# Reading a nanobody interface, one side chain at a time

The starting design is a 122-residue nanobody, modelled against a DUF2007 domain-containing protein from a Deltaproteobacteria bacterium.

Target sequence: MKRVTVLDNRFEADVFSDALSKEGIPHLVRSFEDTAYDGIYVSQKGWGEILVYEEHFERAKEIIEEARRGFD

Starting nanobody: QVQLQESGGGLVQAGGSLRLSCAVSGSSVRLFSADWYRQAPGKQRELVASLSFLGRTNYADSVKGRFTITRDNAKNTVYLQMNSLKPEDTAVYYCHALVFYYNGGRSYGDYWGQGTQVTVSS

In silico complex, binder last:
Amino acid sequence: MKRVTVLDNRFEADVFSDALSKEGIPHLVRSFEDTAYDGIYVSQKGWGEILVYEEHFERAKEIIEEARRGFD
Amino acid sequence: QVQLQESGGGLVQAGGSLRLSCAVSGSSVRLFSADWYRQAPGKQRELVASLSFLGRTNYADSVKGRFTITRDNAKNTVYLQMNSLKPEDTAVYYCHALVFYYNGGRSYGDYWGQGTQVTVSS
């Protein structure tokens, strides 16, 4: 699976996952919030990421870009 | 405040039609995607129809060909047209929507309506 986007927060995760699901794109949402330990700092790429199989990468990327434009 | 209001439910004879509406109200709101669910007494809530932000529709097998989900972006309203109704369609129908709004930044919310009763008599 390939990372199609980094997620800034749960809000983005919910919106993009809904969009991908309803468009029939299998995906995995991975949250980095579960990697925090008592005072141990771990460099993070943000809140989380979405992974897709390579065959869906370009279409998933297009869907996410269009969803981001809908925010505006 | 964002609010969802369902309407259009009621009593109808088998073979009849109803159109449910789900109106999204609030300042600076925009509908992203929407679903209709239903729940009959003693049963689990089930997905009936879904509408993606790109307009793709999906339906439960039990309603495919009889029900149609549509939206009117100018009114922030989602519809469920129900044709050829059967007694087994009797349930409380719930609207579920993802809504964008601006309140000090870009925000999104997940909202449910209170439900509207649909009763189909034989």
């Amino acid at each position: 699976m390939k990372r199609v986007t980094v997620l800034d927060n749960r809000f983005e995760a919910d919106v993009f996952s809904d969009a991908l699901s309803k468009e029939g794109i299998p995906h995995l949402v991975r949250s980095f919030e579960d990697t925090a330990y008592d005072g141990i700092y771990v460099s993070q790429k943000g809140w989380g990421e979405i992974l897709v199989y390579e065959e869906h990468f370009e279409r998933a990327k297009e869907i996410i870009e269009e969803a981001r434009r809908g925010f505006d | 405040q964002v609010q969802l209001q369902e309407s259009g439910g009621g009593l109808v004879q088998a073979g009849g039609s109803l159109r449910l509406s789900c109106a999204v109200s609030g300042s600076s709101v925009r509908l992203f995607s929407a679903d209709w669910y239903r729940q009959a007494p003693g049963k689990q809530r089930e997905l009936v129809a879904s509408l993606s932000f790109l307009g793709r529709t999906n339906y439960a097998d039990s309603v495919k060909g009889r029900f149609t989900i549509t939206r009117d972006n100018a009114k922030n309203t989602v519809y469920l047209q129900m044709n050829s109704l059967k007694p087994e369609d009797t349930a409380v129908y719930y609207c579920h929507a993802l809504v964008f709004y601006y309140n000090g930044g870009r925000s999104y919310g997940d909202y449910w309506g209170q439900g509207t009763q649909v009763t189909v008599s034989s």

Numbering runs sequentially along each chain, without an antibody scheme. The nanobody's three binding loops sit against a mostly helical surface. CDR1 reaches the target's V15, D18, A19, K22, A67 and G70. CDR2 covers A19, K22, E23, I63, E66 and A67, while CDR3 lies over F11, D14, V15, D18, F71 and D72.

Every structure and outcome here is a computed prediction, and none has been checked by experiment. Each trial makes one edit to the nanobody and compares the result with the reference, the best design up to that point.

## 1. N58D in CDR2

Where does N58D stand in predicted binding? About level with the reference, so the starting design stays.

The nanobody's N58 hydrogen bonds to the backbone of the target's K22. Aspartate is similar in size but lacks the amide group that donates such bonds, and it makes no consistent contact. The bond seems to add little.

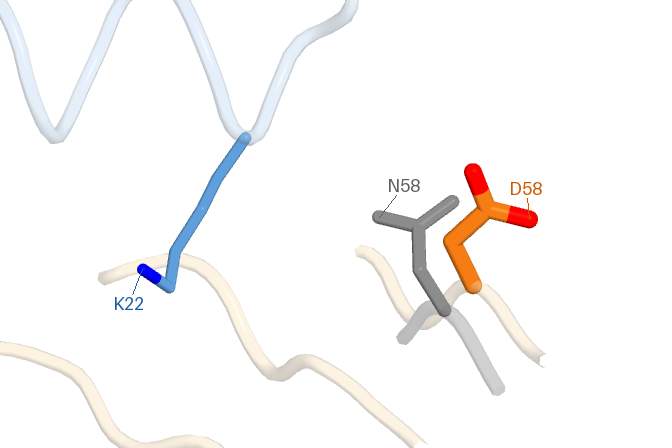
N58D near the target's K22, with the old side chain in gray, the new one in orange and the target in blue. Here and below, any dashes link polar atoms that lie close in one sampled model; the text follows the consensus of the predictions, so the two can differ.

## 2. R30K in CDR1

Does R30K raise predicted binding? It doesn't; the result is essentially flat, and the edit is set aside.

R30 rests against the target's G70 and hydrogen bonds to its backbone. Lysine loses the packing but keeps the bond. Both side chains are long, flexible and positive, which may be all this contact needs.

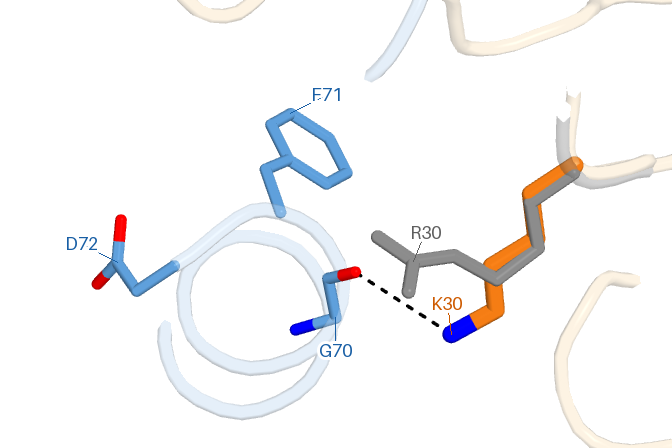
R30K with the target's G70, F71 and D72.

## 3. Y108K in CDR3

Does Y108K help or hurt in the model? It hurts badly, so tyrosine stays.

Y108 lies against the target's F11 and D14. With lysine, the complex has no reliable predicted arrangement, so there are no new contacts to inspect. A positive charge might look attractive beside D14, but it probably makes a poor neighbor for the greasy ring of F11.

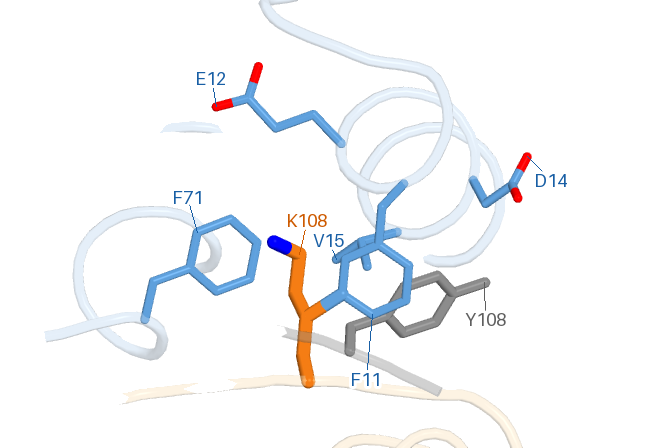
Y108K with the target's F11, E12, D14, V15 and F71.

## 4. F53L in CDR2

Does F53L bring stronger predicted binding? No, it weakens sharply, and the reference is unchanged.

F53 nestles among the target's A19, I63, E66 and A67. Small alanines leave room for a broad ring to lie close to the helices. Leucine is also hydrophobic, but it is smaller and branched, and the variant cannot be placed with confidence. Shape appears to matter here as well as greasiness.

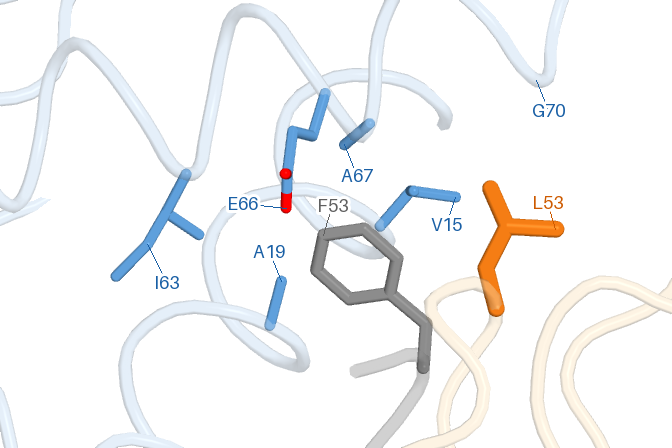
F53L with the target's V15, A19, I63, E66, A67 and G70.

## 5. Y108V in CDR3

Does modelled binding get worse or better with Y108V? Better, and this variant becomes the reference.

Where tyrosine touches the target's F11 and D14, valine touches F11 and V15, making the contact nonpolar on both sides. That match plausibly explains the gain, and fits lysine's poor showing here. It comes even though the nanobody's F32 loses contact with the target's A67.

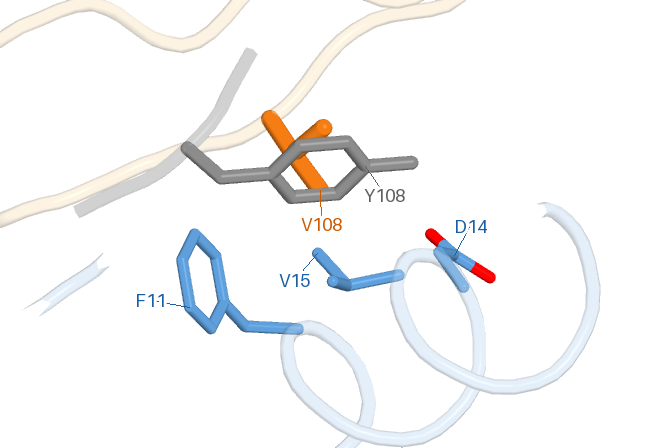
Y108V with the target's F11, D14 and V15.

## 6. F32L in CDR1

If we introduce F32L, should we expect an improvement? No, expect a steep decline; phenylalanine is kept.

In the reference, F32 sits on the target's V15 and A19, small nonpolar residues one helical turn apart. Leucine leaves the model unsure how the proteins meet. As at position 53, it probably cannot cover the surface that a flat ring does.

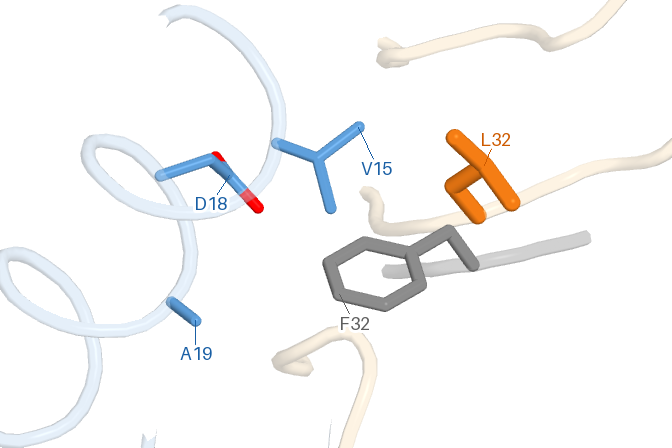
F32L with the target's V15, D18 and A19.

## 7. S33W in CDR1

How does S33W compare in predicted binding? It falls far behind the reference and is dropped.

S33 hydrogen bonds to the target's D18 and lies against K22. Tryptophan replaces its small hydroxyl side chain with a bulky double ring, and no dependable binding geometry emerges. The likely problem is too little room, along with the loss of serine's bond.

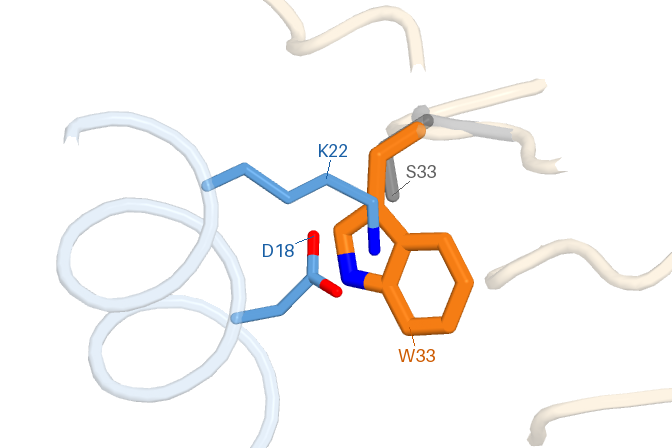
S33W, laid onto the earlier design's pose, with the target's D18 and K22.

## 8. F53L with V108 present

Does F53L raise predicted binding now that the reference carries V108? It doesn't; it lowers it greatly, and F53 stays.

The ring still contacts the target's A19, I63, E66 and A67, and leucine again leaves the complex without a trustworthy arrangement. Seeing this in both backgrounds strengthens the case that the ring is an anchor.

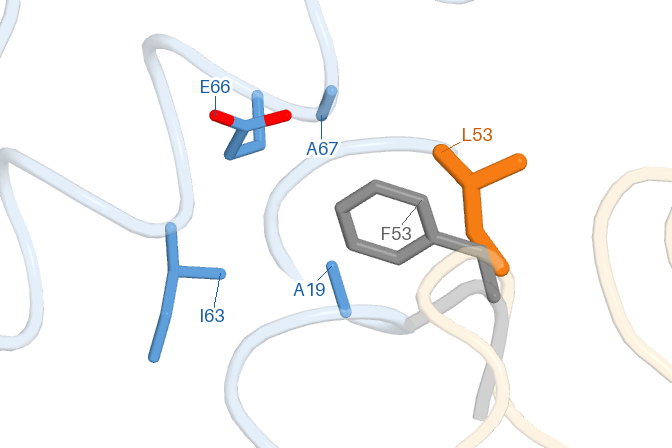
F53L with the target's A19, I63, E66 and A67.

## 9. L98F in CDR3

Is L98F predicted to help or hurt? It helps, and joins Y108V in the new reference.

Leucine touches only the target's D18, while phenylalanine spans D14 and D18, a turn apart on the helix. Both are acidic, but their carbon atoms still offer surface to lean on.

Other contacts shift too. The nanobody's F32 regains the target's A67 and V108 reaches F71, while R106 loses its salt bridge to D72. The gain may therefore reflect closer packing across the interface as well as the ring's own reach.

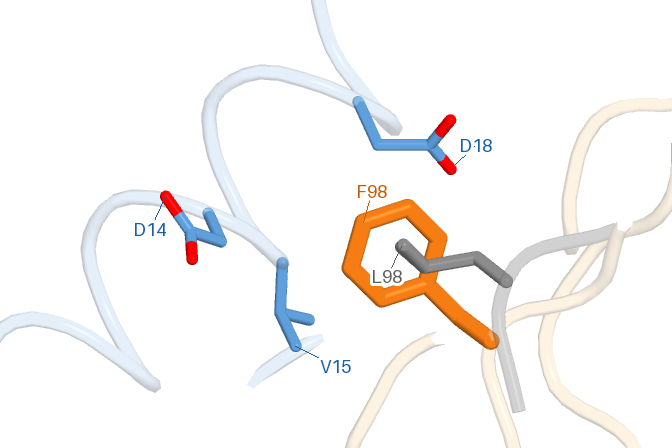
L98F with the target's D14, V15 and D18.

## 10. V108F in CDR3

Does V108F give stronger computed binding? No, it roughly matches the reference, so valine stays.

Valine now contacts the target's F11, V15 and F71; phenylalanine keeps the first two and trades F71 for D14. Elsewhere, the nanobody's F32 swaps A67 for D18, L54 gains E66 and F100 gains F11. Its S50 leaves K22, and its D35 no longer sits near the like-charged D18.

These shifts seem to cancel. Position 108 evidently has room for a ring, so valine's earlier advantage over tyrosine may owe more to polarity than size, though the backgrounds differ.

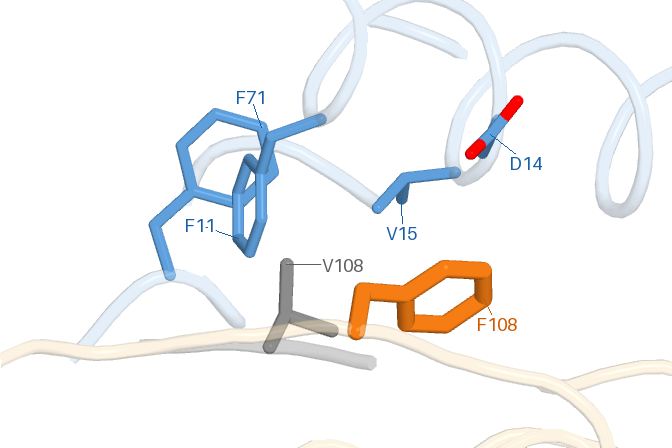
V108F with the target's F11, D14, V15 and F71.

## 11. S33Y in CDR1

Is binding likely to get worse or better with S33Y? Much worse, by the prediction, so serine remains.

Tyrosine has a hydroxyl too, but carries it much farther from the backbone than the serine that bonds to the target's D18 beside K22. The model finds no convincing placement. Together with tryptophan, this suggests a spot too tight for aromatic rings.

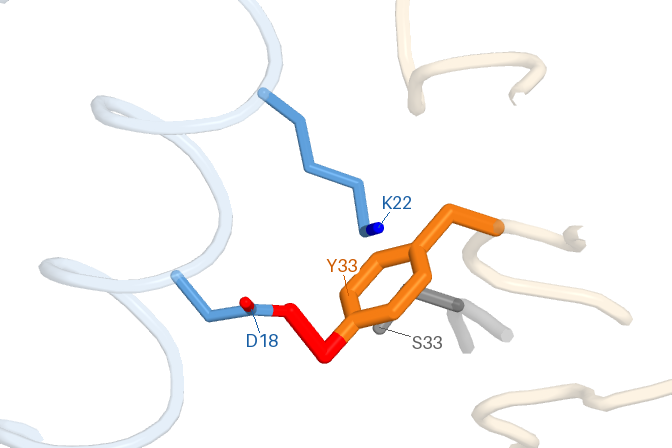
S33Y with the target's D18 and K22.

## 12. R30P in CDR1

Should we expect R30P to improve the nanobody? No, expect a large decline; the reference holds.

Proline cannot donate arginine's hydrogen bond to the backbone of the target's G70, and it has no stable target contact. The nanobody's S33 exchanges its packing on K22 for a hydrogen bond, and S52 stops packing against E23. Beyond the lost bond, proline's rigid backbone may reshape the loop.

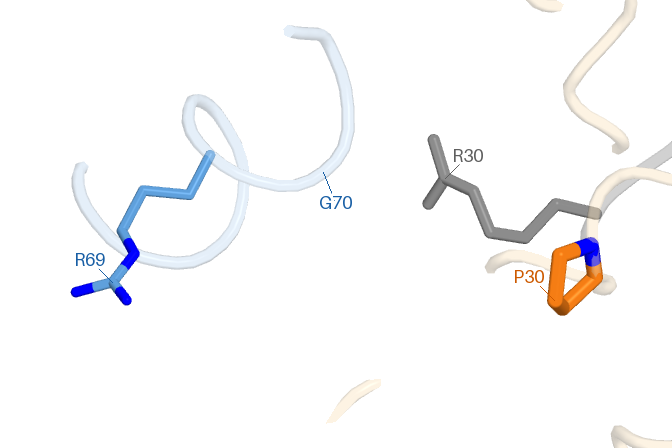
R30P with the target's R69 and G70.

## 13. R106Y in CDR3

Where does R106Y land in predicted binding? Behind the reference, so arginine is retained.

R106 lies along the target's F71 and D72 and hydrogen bonds to the backbone of D72. Tyrosine keeps only the packing on D72, and the nanobody's V108 also loses F71. Arginine probably suits this spot because it can both lie against a ring and offer a positive, bond-donating tip to the target's acidic end.

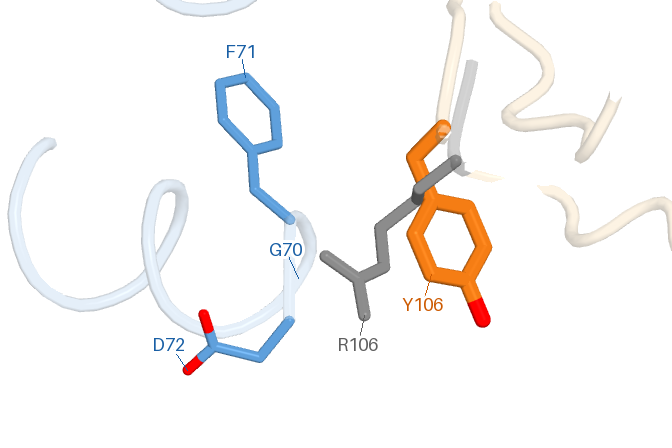
R106Y with the target's G70, F71 and D72.

## 14. A34Q in CDR1

Does A34Q raise modelled binding? It doesn't; it lowers it drastically, and alanine stays.

A34 only grazes the target's K22, yet the glutamine variant has no dependable position on the target. The contacts don't explain this. One possibility is that the larger, polar side chain disturbs the nanobody's own packing beneath the loop.

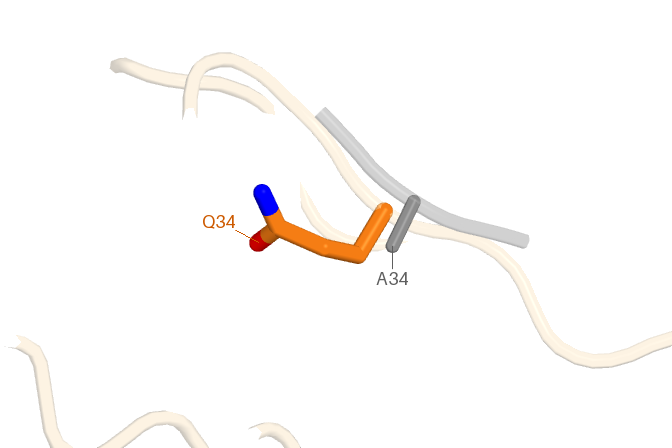
A34Q, with no target residue close enough to be drawn.

## 15. S50W in CDR2

Does S50W help or hurt predicted binding? It hurts severely and is not carried forward.

S50 touches the target's K22, which the nanobody's S33, D35 and S52 also surround. With tryptophan, the model cannot settle on a complex. A ring can pack well along a lysine, but here it probably crowds an occupied space and may disrupt the salt bridge between D35 and K22.

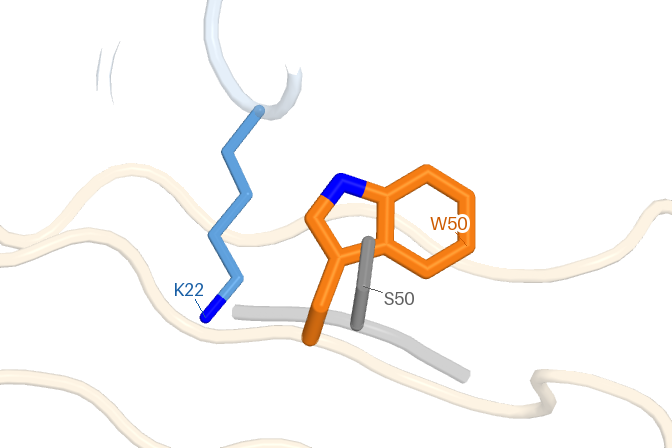
S50W with the target's K22.

## 16. R30Y in CDR1

Does R30Y lead to stronger predicted binding? No, it weakens greatly, and the reference stands.

Arginine's packing and backbone hydrogen bond at the target's G70 give way to an uncertain complex. Of the replacements tried here, only lysine holds level, and it keeps that bond. The site seems to call for a flexible, positive donor, which neither tyrosine nor proline provides.

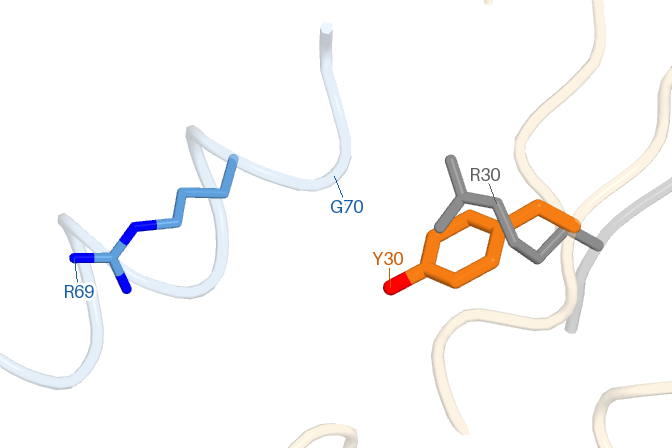
R30Y with the target's R69 and G70.

## What this target wants

The best design carries Y108V and L98F. Its predicted binding is far better than the starting design's, and its interface is modelled with confidence.

Final nanobody: QVQLQESGGGLVQAGGSLRLSCAVSGSSVRLFSADWYRQAPGKQRELVASLSFLGRTNYADSVKGRFTITRDNAKNTVYLQMNSLKPEDTAVYYCHAFVFYYNGGRSVGDYWGQGTQVTVSS

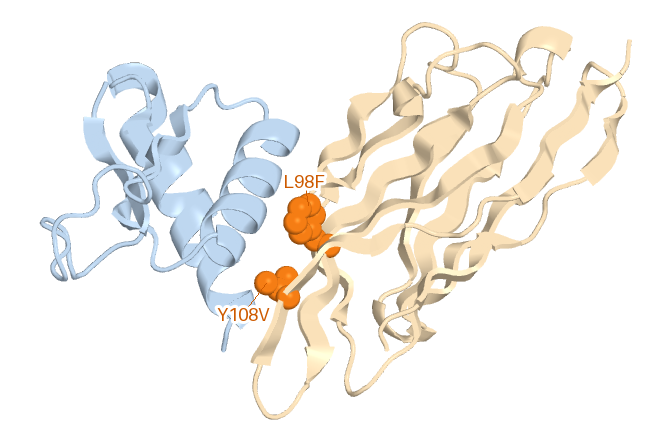
The final complex, with the target in pale blue, the nanobody in pale orange and the L98F and Y108V side chains as orange spheres.

The predictions favor phenylalanine at nanobody positions 32 and 53, covering the target's nonpolar surface around V15, A19, I63 and A67, and at 98, spanning D14 and D18. Leucine does worse at all three. Position 108 favors a nonpolar side chain against the target's F11 and V15, with valine and phenylalanine about equal, and lysine a poor fit.

Around the target's D18 and K22, the predictions favor keeping the small serines at nanobody positions 33 and 50 and avoiding large rings. Alanine is also preferred to glutamine at 34. The bond from the nanobody's N58 appears dispensable, while its D35 salt bridge is present in the final design but untested.

At the target's G70 to D72, they favor long, positive side chains that hydrogen bond to the backbone: arginine or lysine at nanobody position 30, and arginine at 106. Tyrosine is best avoided at both, as is proline at 30.